The target was lp_2058, a small UPF0213 family protein from Lactobacillales. The site bound in the models was a patchwork of short strands, helices and loops, rich in arginine and lysine with some nonpolar side chains among them.

Target sequence: MASTSKPAASTTAIKKYYFYVLLCADQTLYGGFTDNLQRRLATHNAGKGAKYTRVRSRRPLQLIYHETFTDKSSALKAEYAFKHQSRAAKLKYLSAHDVKI

The starting binder, an antibody Fv: VH: QVQLQQSGPRLVRPSQTLSLTCAISGDSISSGGNNLSWIRQSPSRGLEWLGRTLVRFSGSNDYAVSVKSRITVNPDTSRNQFTLQLNSVTPEDTALYYCARLGVLQSLTSGYFDYWGQGTLVTVSS VL: QSALTQPASVSGSPGQSITISCTGTSSDIGDYDLVSWYQQHPDKAPKVLLYEVSKRPSGVSSRFSGSKSGNTASLTISGLQAEDQADYHCSSDAEDKPYVFGGGTKLTVL

Backbone model:
Amino acid sequence: MASTSKPAASTTAIKKYYFYVLLCADQTLYGGFTDNLQRRLATHNAGKGAKYTRVRSRRPLQLIYHETFTDKSSALKAEYAFKHQSRAAKLKYLSAHDVKI
Amino acid sequence: QVQLQQSGPRLVRPSQTLSLTCAISGDSISSGGNNLSWIRQSPSRGLEWLGRTLVRFSGSNDYAVSVKSRITVNPDTSRNQFTLQLNSVTPEDTALYYCARLGVLQSLTSGYFDYWGQGTLVTVSS
Amino acid sequence: QSALTQPASVSGSPGQSITISCTGTSSDIGDYDLVSWYQQHPDKAPKVLLYEVSKRPSGVSSRFSGSKSGNTASLTISGLQAEDQADYHCSSDAEDKPYVFGGGTKLTVL
């Protein structure tokens, strides 16, 4: 698995939340939210994830980017912001974070 | 301009392996993250997707259930080609075979087969 | 039903509009906007006309339009021309089967 991470600053061992981006096999992008990246990726690859990733042509998926947060609301806001961008804007965002696609 | 050029035999005997090659020019299969597929066409079944290889996903492949036990699709990045091998053919495998490319990631045209080879009519008979 | 159903043939006169249907299940068509249409002239490879139900690639005439209602996608050809005589194929991405094709429709221009 290849991914680029941008962890939030944290001084405690508290629950972490993730905004993440998957590259689909049909070369589309999927943005999501989870508290467990590896379990969520496995769920997507089994065809048991979100409706978008249940399309057979979109599997397998690769985790290509994530951001780490200490609060759920911030992670959800990051997910929302990413999902509501054009494909071109999503690619520009990922490139600005050194994600090779 | 991207072009797909097919080669391979047109006559194959039952129980043998059908092997076809698709050479790509005008783009690299390793840099495009390409979904490289084989699709066949017969009068009785129309167009039928057979399988694909995904160079970007370390050669991850997917195959149609109808042929899954007999098919292999392999990329050859050094020759900018990919191949079809279909084992244990029967006369029901007689068809016009196409290679095709699904839209690339940097393209605004994802989600459809944007380039097709010229087609190879393969007859399976004794 | 796992296959996409198209009429075997349709016909029309020059200048008319015609519509070709493509029916599947909710997992084939209804729940997703992932239907494509291909035109195929004799002895030629298919050429895409529409993707994502109604989107046209650059260079495809606006005479070709697409829509979806429930589990049925439609291709409409307006201002029918002699060169539109060809086979037409729909396809979809499905939850369990990638790249499902319809049986094809032969369009005759009278």

All structures and binding outcomes here came from computation, and none was measured. Residues are numbered sequentially along each chain, not by an antibody scheme. Each design was built on and compared with the reference, meaning the best design so far.

The first design combined light-chain Glu95Asp and Tyr99Phe in CDR-L3, and predicted binding was far weaker. Glu95 had rested against target Arg54, and Tyr99 against target Ser57. Each change removed very little, a methylene or a hydroxyl, yet the pair left no reliable model of the complex to explain the loss.

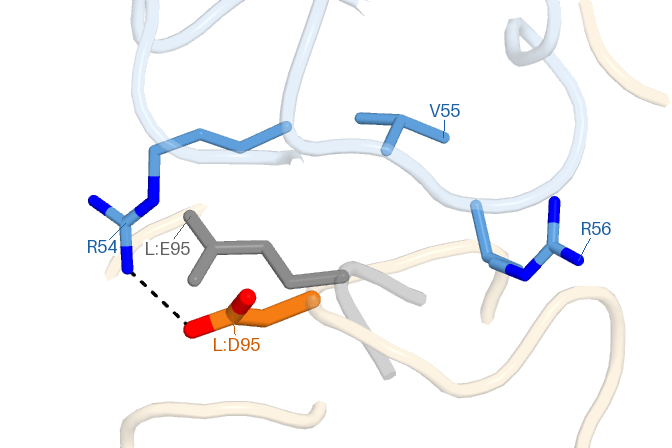
Light-chain Glu95Asp beside target Arg54, Val55 and Arg56, with the old side chain gray, the new one orange and the target blue. Each close-up shows one of several predicted models, with close polar atoms joined by dashes; a bond that most other predictions lack is treated as absent in the text.

Heavy-chain Leu108Asp, in CDR-H3, was predicted to bind more tightly and became the reference. The leucine had no steady partner, whereas the aspartate formed a salt bridge with target Lys90. Placing a negative charge beside a lysine probably helped. Nearby contacts shifted too, with heavy-chain Ser110 gaining hydrogen bonds to target Asp26 and Arg58.

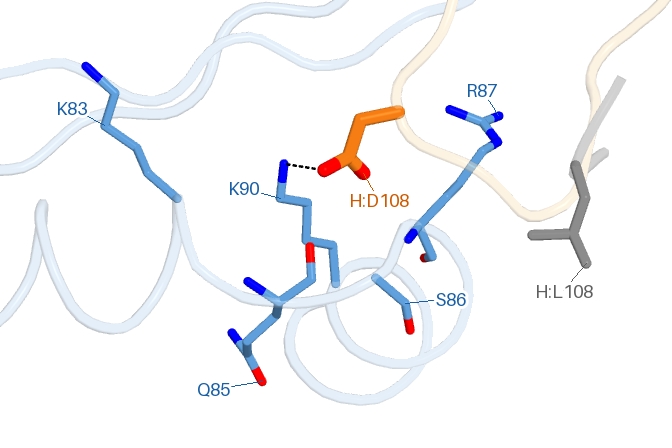
Heavy-chain Leu108Asp near target Lys83, Arg87 and Lys90, with the old binder laid onto the new pose.

Heavy-chain Gly111Ser with light-chain Asp31Gly strengthened predicted binding, and both were kept. Their own contacts did not explain it: position 111 still only grazed target Asp26, and position 31 kept its backbone hydrogen bond to target Lys51. Elsewhere, light-chain Glu95 gained a salt bridge to target Arg54 and the backbone of heavy-chain Thr109 bonded to target Arg58, while heavy-chain Ser110 lost its two bonds. The benefit may have been indirect.

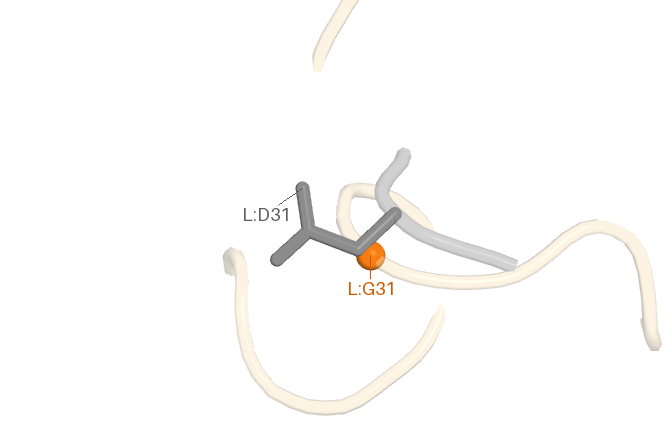
Light-chain Asp31Gly, with no target residue close enough to be drawn.

Heavy-chain Val104Ile left predicted binding about the same and was not kept. Valine had brushed target Gln27 and Arg87, and isoleucine brushed only Gln27, so the extra carbon apparently found nothing useful to fill.

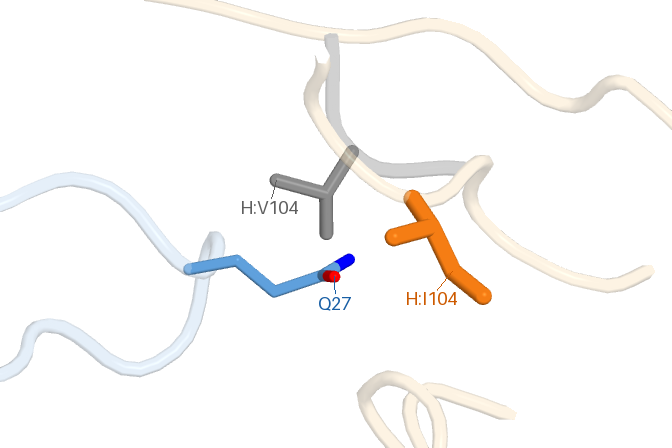
Heavy-chain Val104Ile beside target Gln27, with the old binder laid onto the new pose.

Light-chain Glu95Asp, tried alone, was predicted to bind more weakly. Glutamate had both lain against target Arg54 and formed a salt bridge with it. Aspartate did neither, making a backbone hydrogen bond to target Arg59 instead. Since the charge was unchanged, shorter reach was the likely problem, and the reference stood.

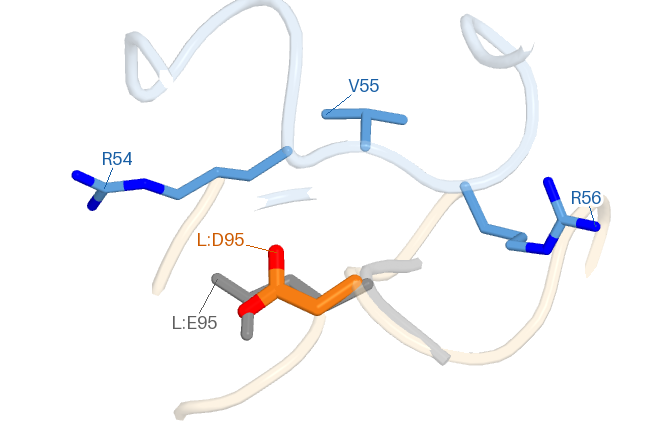
Light-chain Glu95Asp with target Arg54, Val55 and Arg56.

With heavy-chain Arg52Asp and Arg56Gln, both in CDR-H2, predicted binding was far weaker. Heavy-chain Arg52 had hydrogen-bonded to the backbone of target Ser57 and Arg59. Heavy-chain Arg56 had touched target Leu23 and Ile101 and bonded to the backbone of target Lys100. Removing positive charge might seem to suit a basic target, but aspartate cannot donate hydrogen bonds to backbone carbonyls as arginine does. No dependable pose emerged, and the two changes could not be judged separately.

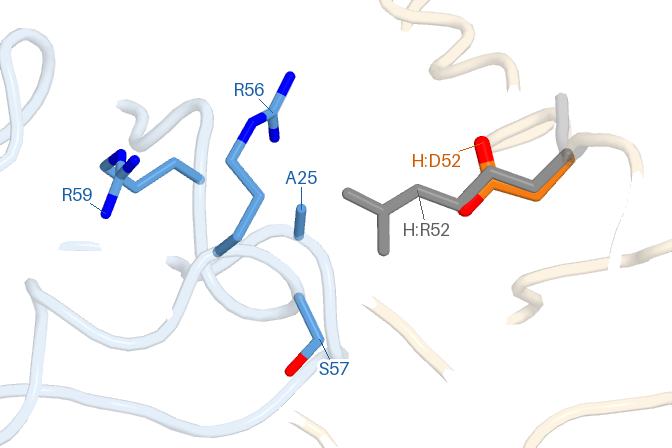
Heavy-chain Arg52Asp near target Ala25, Arg56, Ser57 and Arg59, with the variant laid onto the earlier design's pose.

The design carrying light-chain Ala94Val and Tyr99Ser was predicted to bind far more weakly. Position 94 lost its backbone-to-backbone hydrogen bond with target Arg56, and the small serine lost the tyrosine's contact with target Ser57. The whole pose moved, taking heavy-chain Phe57 off target Leu23, Cys24 and Ala25. This suggested that CDR-L3 helped to seat the heavy chain as well.

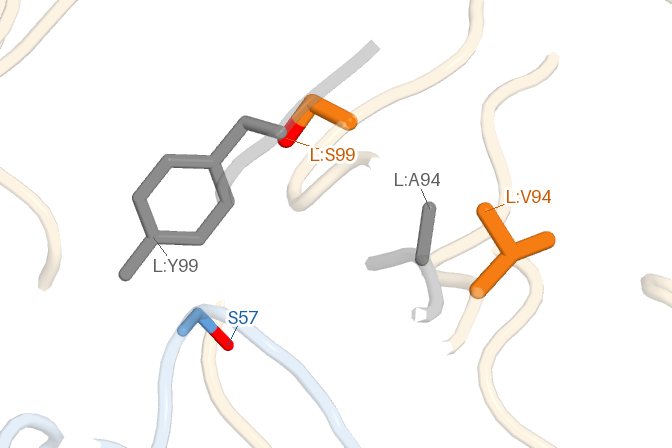
Light-chain Ala94Val and Tyr99Ser with target Ser57.

Pairing heavy-chain Asn34Tyr, in CDR-H1, with light-chain Glu95Asp gave weaker predicted binding. Tyrosine only skimmed target Gln27, as asparagine had. Asp95 stayed against target Arg54 this time but again lacked the salt bridge, and heavy-chain Arg52 lost its hold on target Ser57. The result resembled that of Glu95Asp alone, so it said little about the tyrosine.

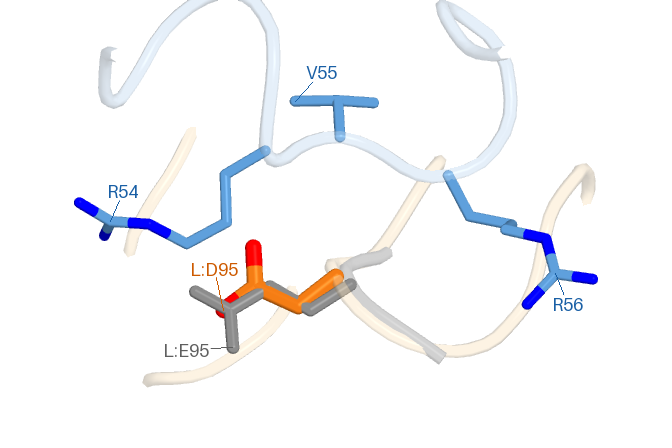
Light-chain Glu95Asp alongside target Arg54, Val55 and Arg56.

Heavy-chain Val104Phe and light-chain Asp93Tyr together weakened predicted binding. The phenylalanine scarcely reached target Gln27. Tyr93 kept contact with target Val55 and Ser57 and added target Asp26, but gave up the aspartate's hydrogen bond to Ser57, while light-chain Leu34 came off target Val55. Added bulk seemed a poor trade for that bond, and the reference stayed as it was.

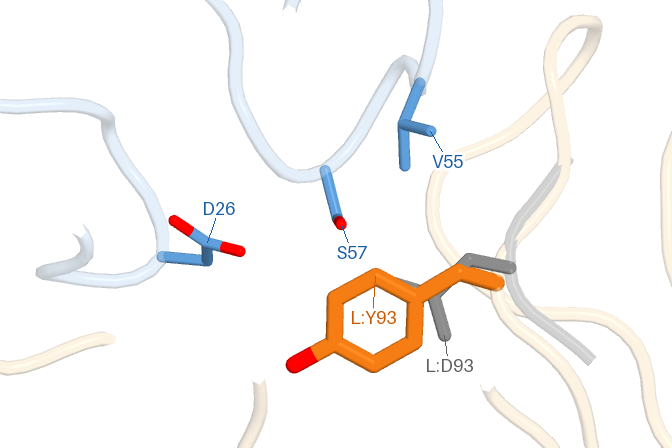
Light-chain Asp93Tyr among target Asp26, Val55 and Ser57.

Heavy-chain Thr109Asp and light-chain Lys97Val together strengthened predicted binding, and this design became the reference. Thr109 had offered one backbone hydrogen bond, to target Arg58. Asp109 instead settled against target Thr28 and Arg87, formed a salt bridge with that arginine and bonded to the backbone of target Leu29. Heavy-chain Gln106 also gained a backbone bond to target Ala88, although light-chain Glu95 lost its salt bridge. Position 97 remained on the fringe of target Arg56. The contacts pointed to Asp109, but removing a lysine near an arginine could also have helped.

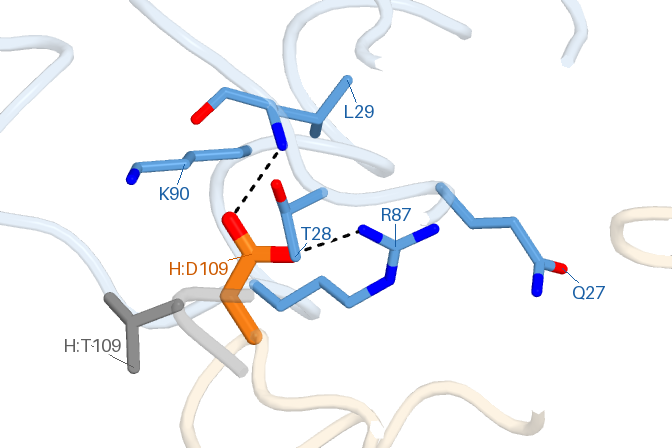
Heavy-chain Thr109Asp near target Thr28, Leu29, Arg87 and Lys90, with the old binder laid onto the new pose.

Next came heavy-chain Leu54Phe and Leu102Thr, for which predicted binding was far weaker. Leu54 had touched target Ala25 and Pro60, but phenylalanine kept only Ala25. Leu102 had leaned on target Asp26 and made a backbone hydrogen bond to target Gln27, and threonine lost both. The rigid ring, the shorter beta-branched threonine or both may have spoiled the fit.

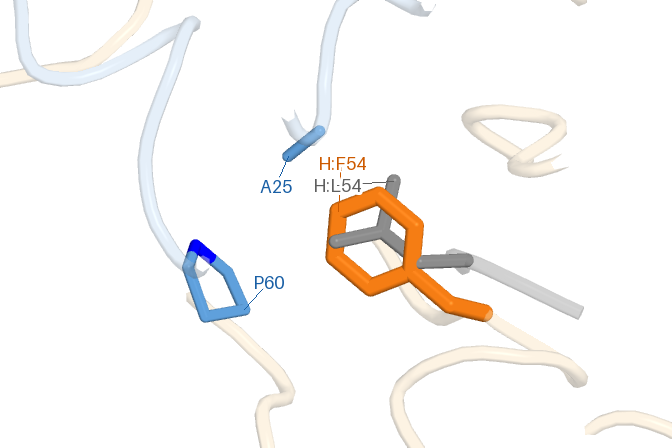
Heavy-chain Leu54Phe with target Ala25 and Pro60.

Light-chain Asp96Glu made no real difference to predicted binding and was set aside. Both acids only grazed target Arg56, so the added length bought no new interaction.

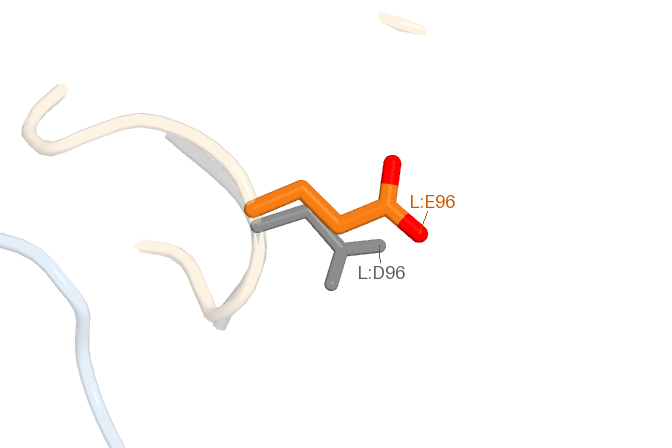
Light-chain Asp96Glu, with no target residue near enough to be drawn.

Heavy-chain Arg52Trp with Gln106Trp was predicted to bind more weakly. Trp106 preserved the backbone bond to target Ala88 and added contact with target Leu91. Trp52 lay against target Ala25 and Ser57, but lost the arginine's hydrogen bonds to the backbone of target Arg56, Ser57 and Arg59. Those bonds were the likelier cost, though neither change was tested alone.

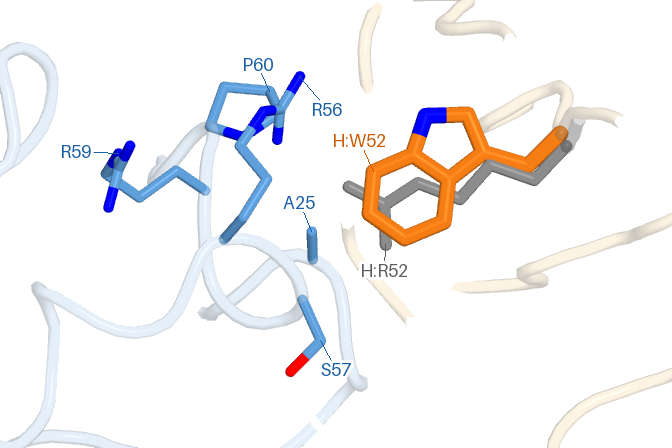
Heavy-chain Arg52Trp among target Ala25, Arg56, Ser57, Arg59 and Pro60.

After heavy-chain Leu105Gly, predicted binding was essentially unchanged, and the reference kept its leucine. That side chain by now hardly met target Arg87, while glycine made a backbone hydrogen bond to it. The leucine appeared dispensable in this setting.

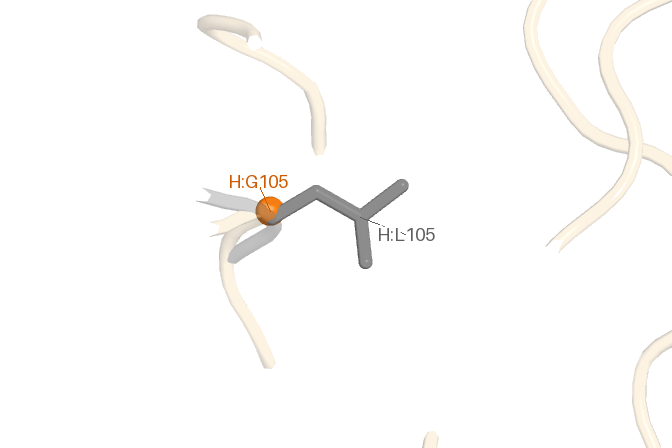
Heavy-chain Leu105Gly, with no target residue within drawing range.

Heavy-chain Leu102Tyr was predicted to bind about as tightly as the reference and was not adopted. Tyrosine retained both the contact with target Asp26 and the backbone bond to target Gln27. The position seemed to accept a larger side chain without rewarding it.

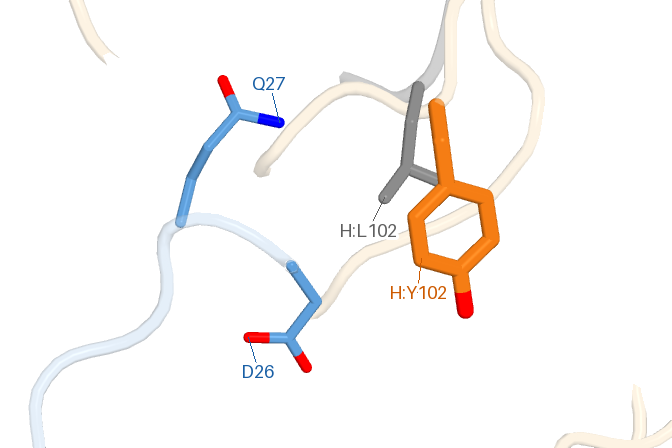
Heavy-chain Leu102Tyr beside target Asp26 and Gln27.

The best design overall carried heavy-chain Leu108Asp, Thr109Asp and Gly111Ser with light-chain Asp31Gly and Lys97Val. It was predicted to bind far more tightly than the start, through a confidently modelled interface.

Its sequence: VH: QVQLQQSGPRLVRPSQTLSLTCAISGDSISSGGNNLSWIRQSPSRGLEWLGRTLVRFSGSNDYAVSVKSRITVNPDTSRNQFTLQLNSVTPEDTALYYCARLGVLQSDDSSYFDYWGQGTLVTVSS VL: QSALTQPASVSGSPGQSITISCTGTSSDIGGYDLVSWYQQHPDKAPKVLLYEVSKRPSGVSSRFSGSKSGNTASLTISGLQAEDQADYHCSSDAEDVPYVFGGGTKLTVL

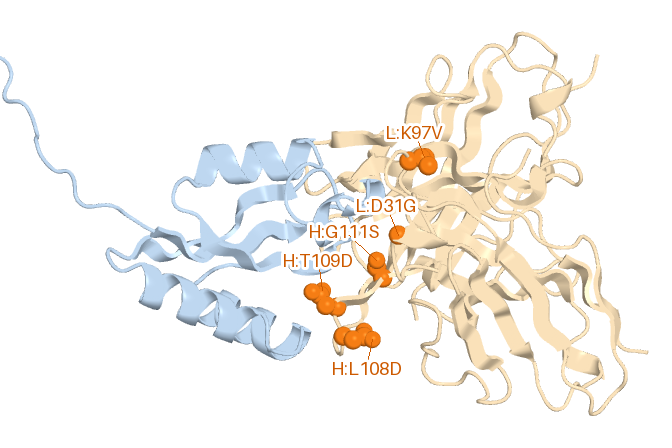
The whole final complex, with the target pale blue, the binder pale orange and the side chains that differ from the start as orange spheres.

The predictions favored acidic side chains placed within reach of the target's basic ones. In CDR-H3 that meant aspartate at heavy-chain 109, facing target Arg87, and at 108, although its bridge to target Lys90 was not among the final contacts. At light-chain 95, beside target Arg54, they preferred glutamate to aspartate. Charge was not the whole story, since the favored CDR-H2 kept heavy-chain Arg52 and Arg56 to bond with target backbone, and heavy-chain Leu54 and Phe57 to cover the nonpolar patch around target Ala25 and Pro60. On the light chain, a hydrogen-bonding Asp93, a small Ala94 and an aromatic Tyr99 held target Val55 through Ser57.

The predictions argued against replacing those heavy-chain arginines, adding bulk at heavy-chain 54 or light-chain 93 and 94, and trimming heavy-chain 102 or light-chain 99, though each of these warnings came from paired changes. Single changes at the lightly engaged heavy-chain 104 and 105 and light-chain 96 left predicted binding about where it was.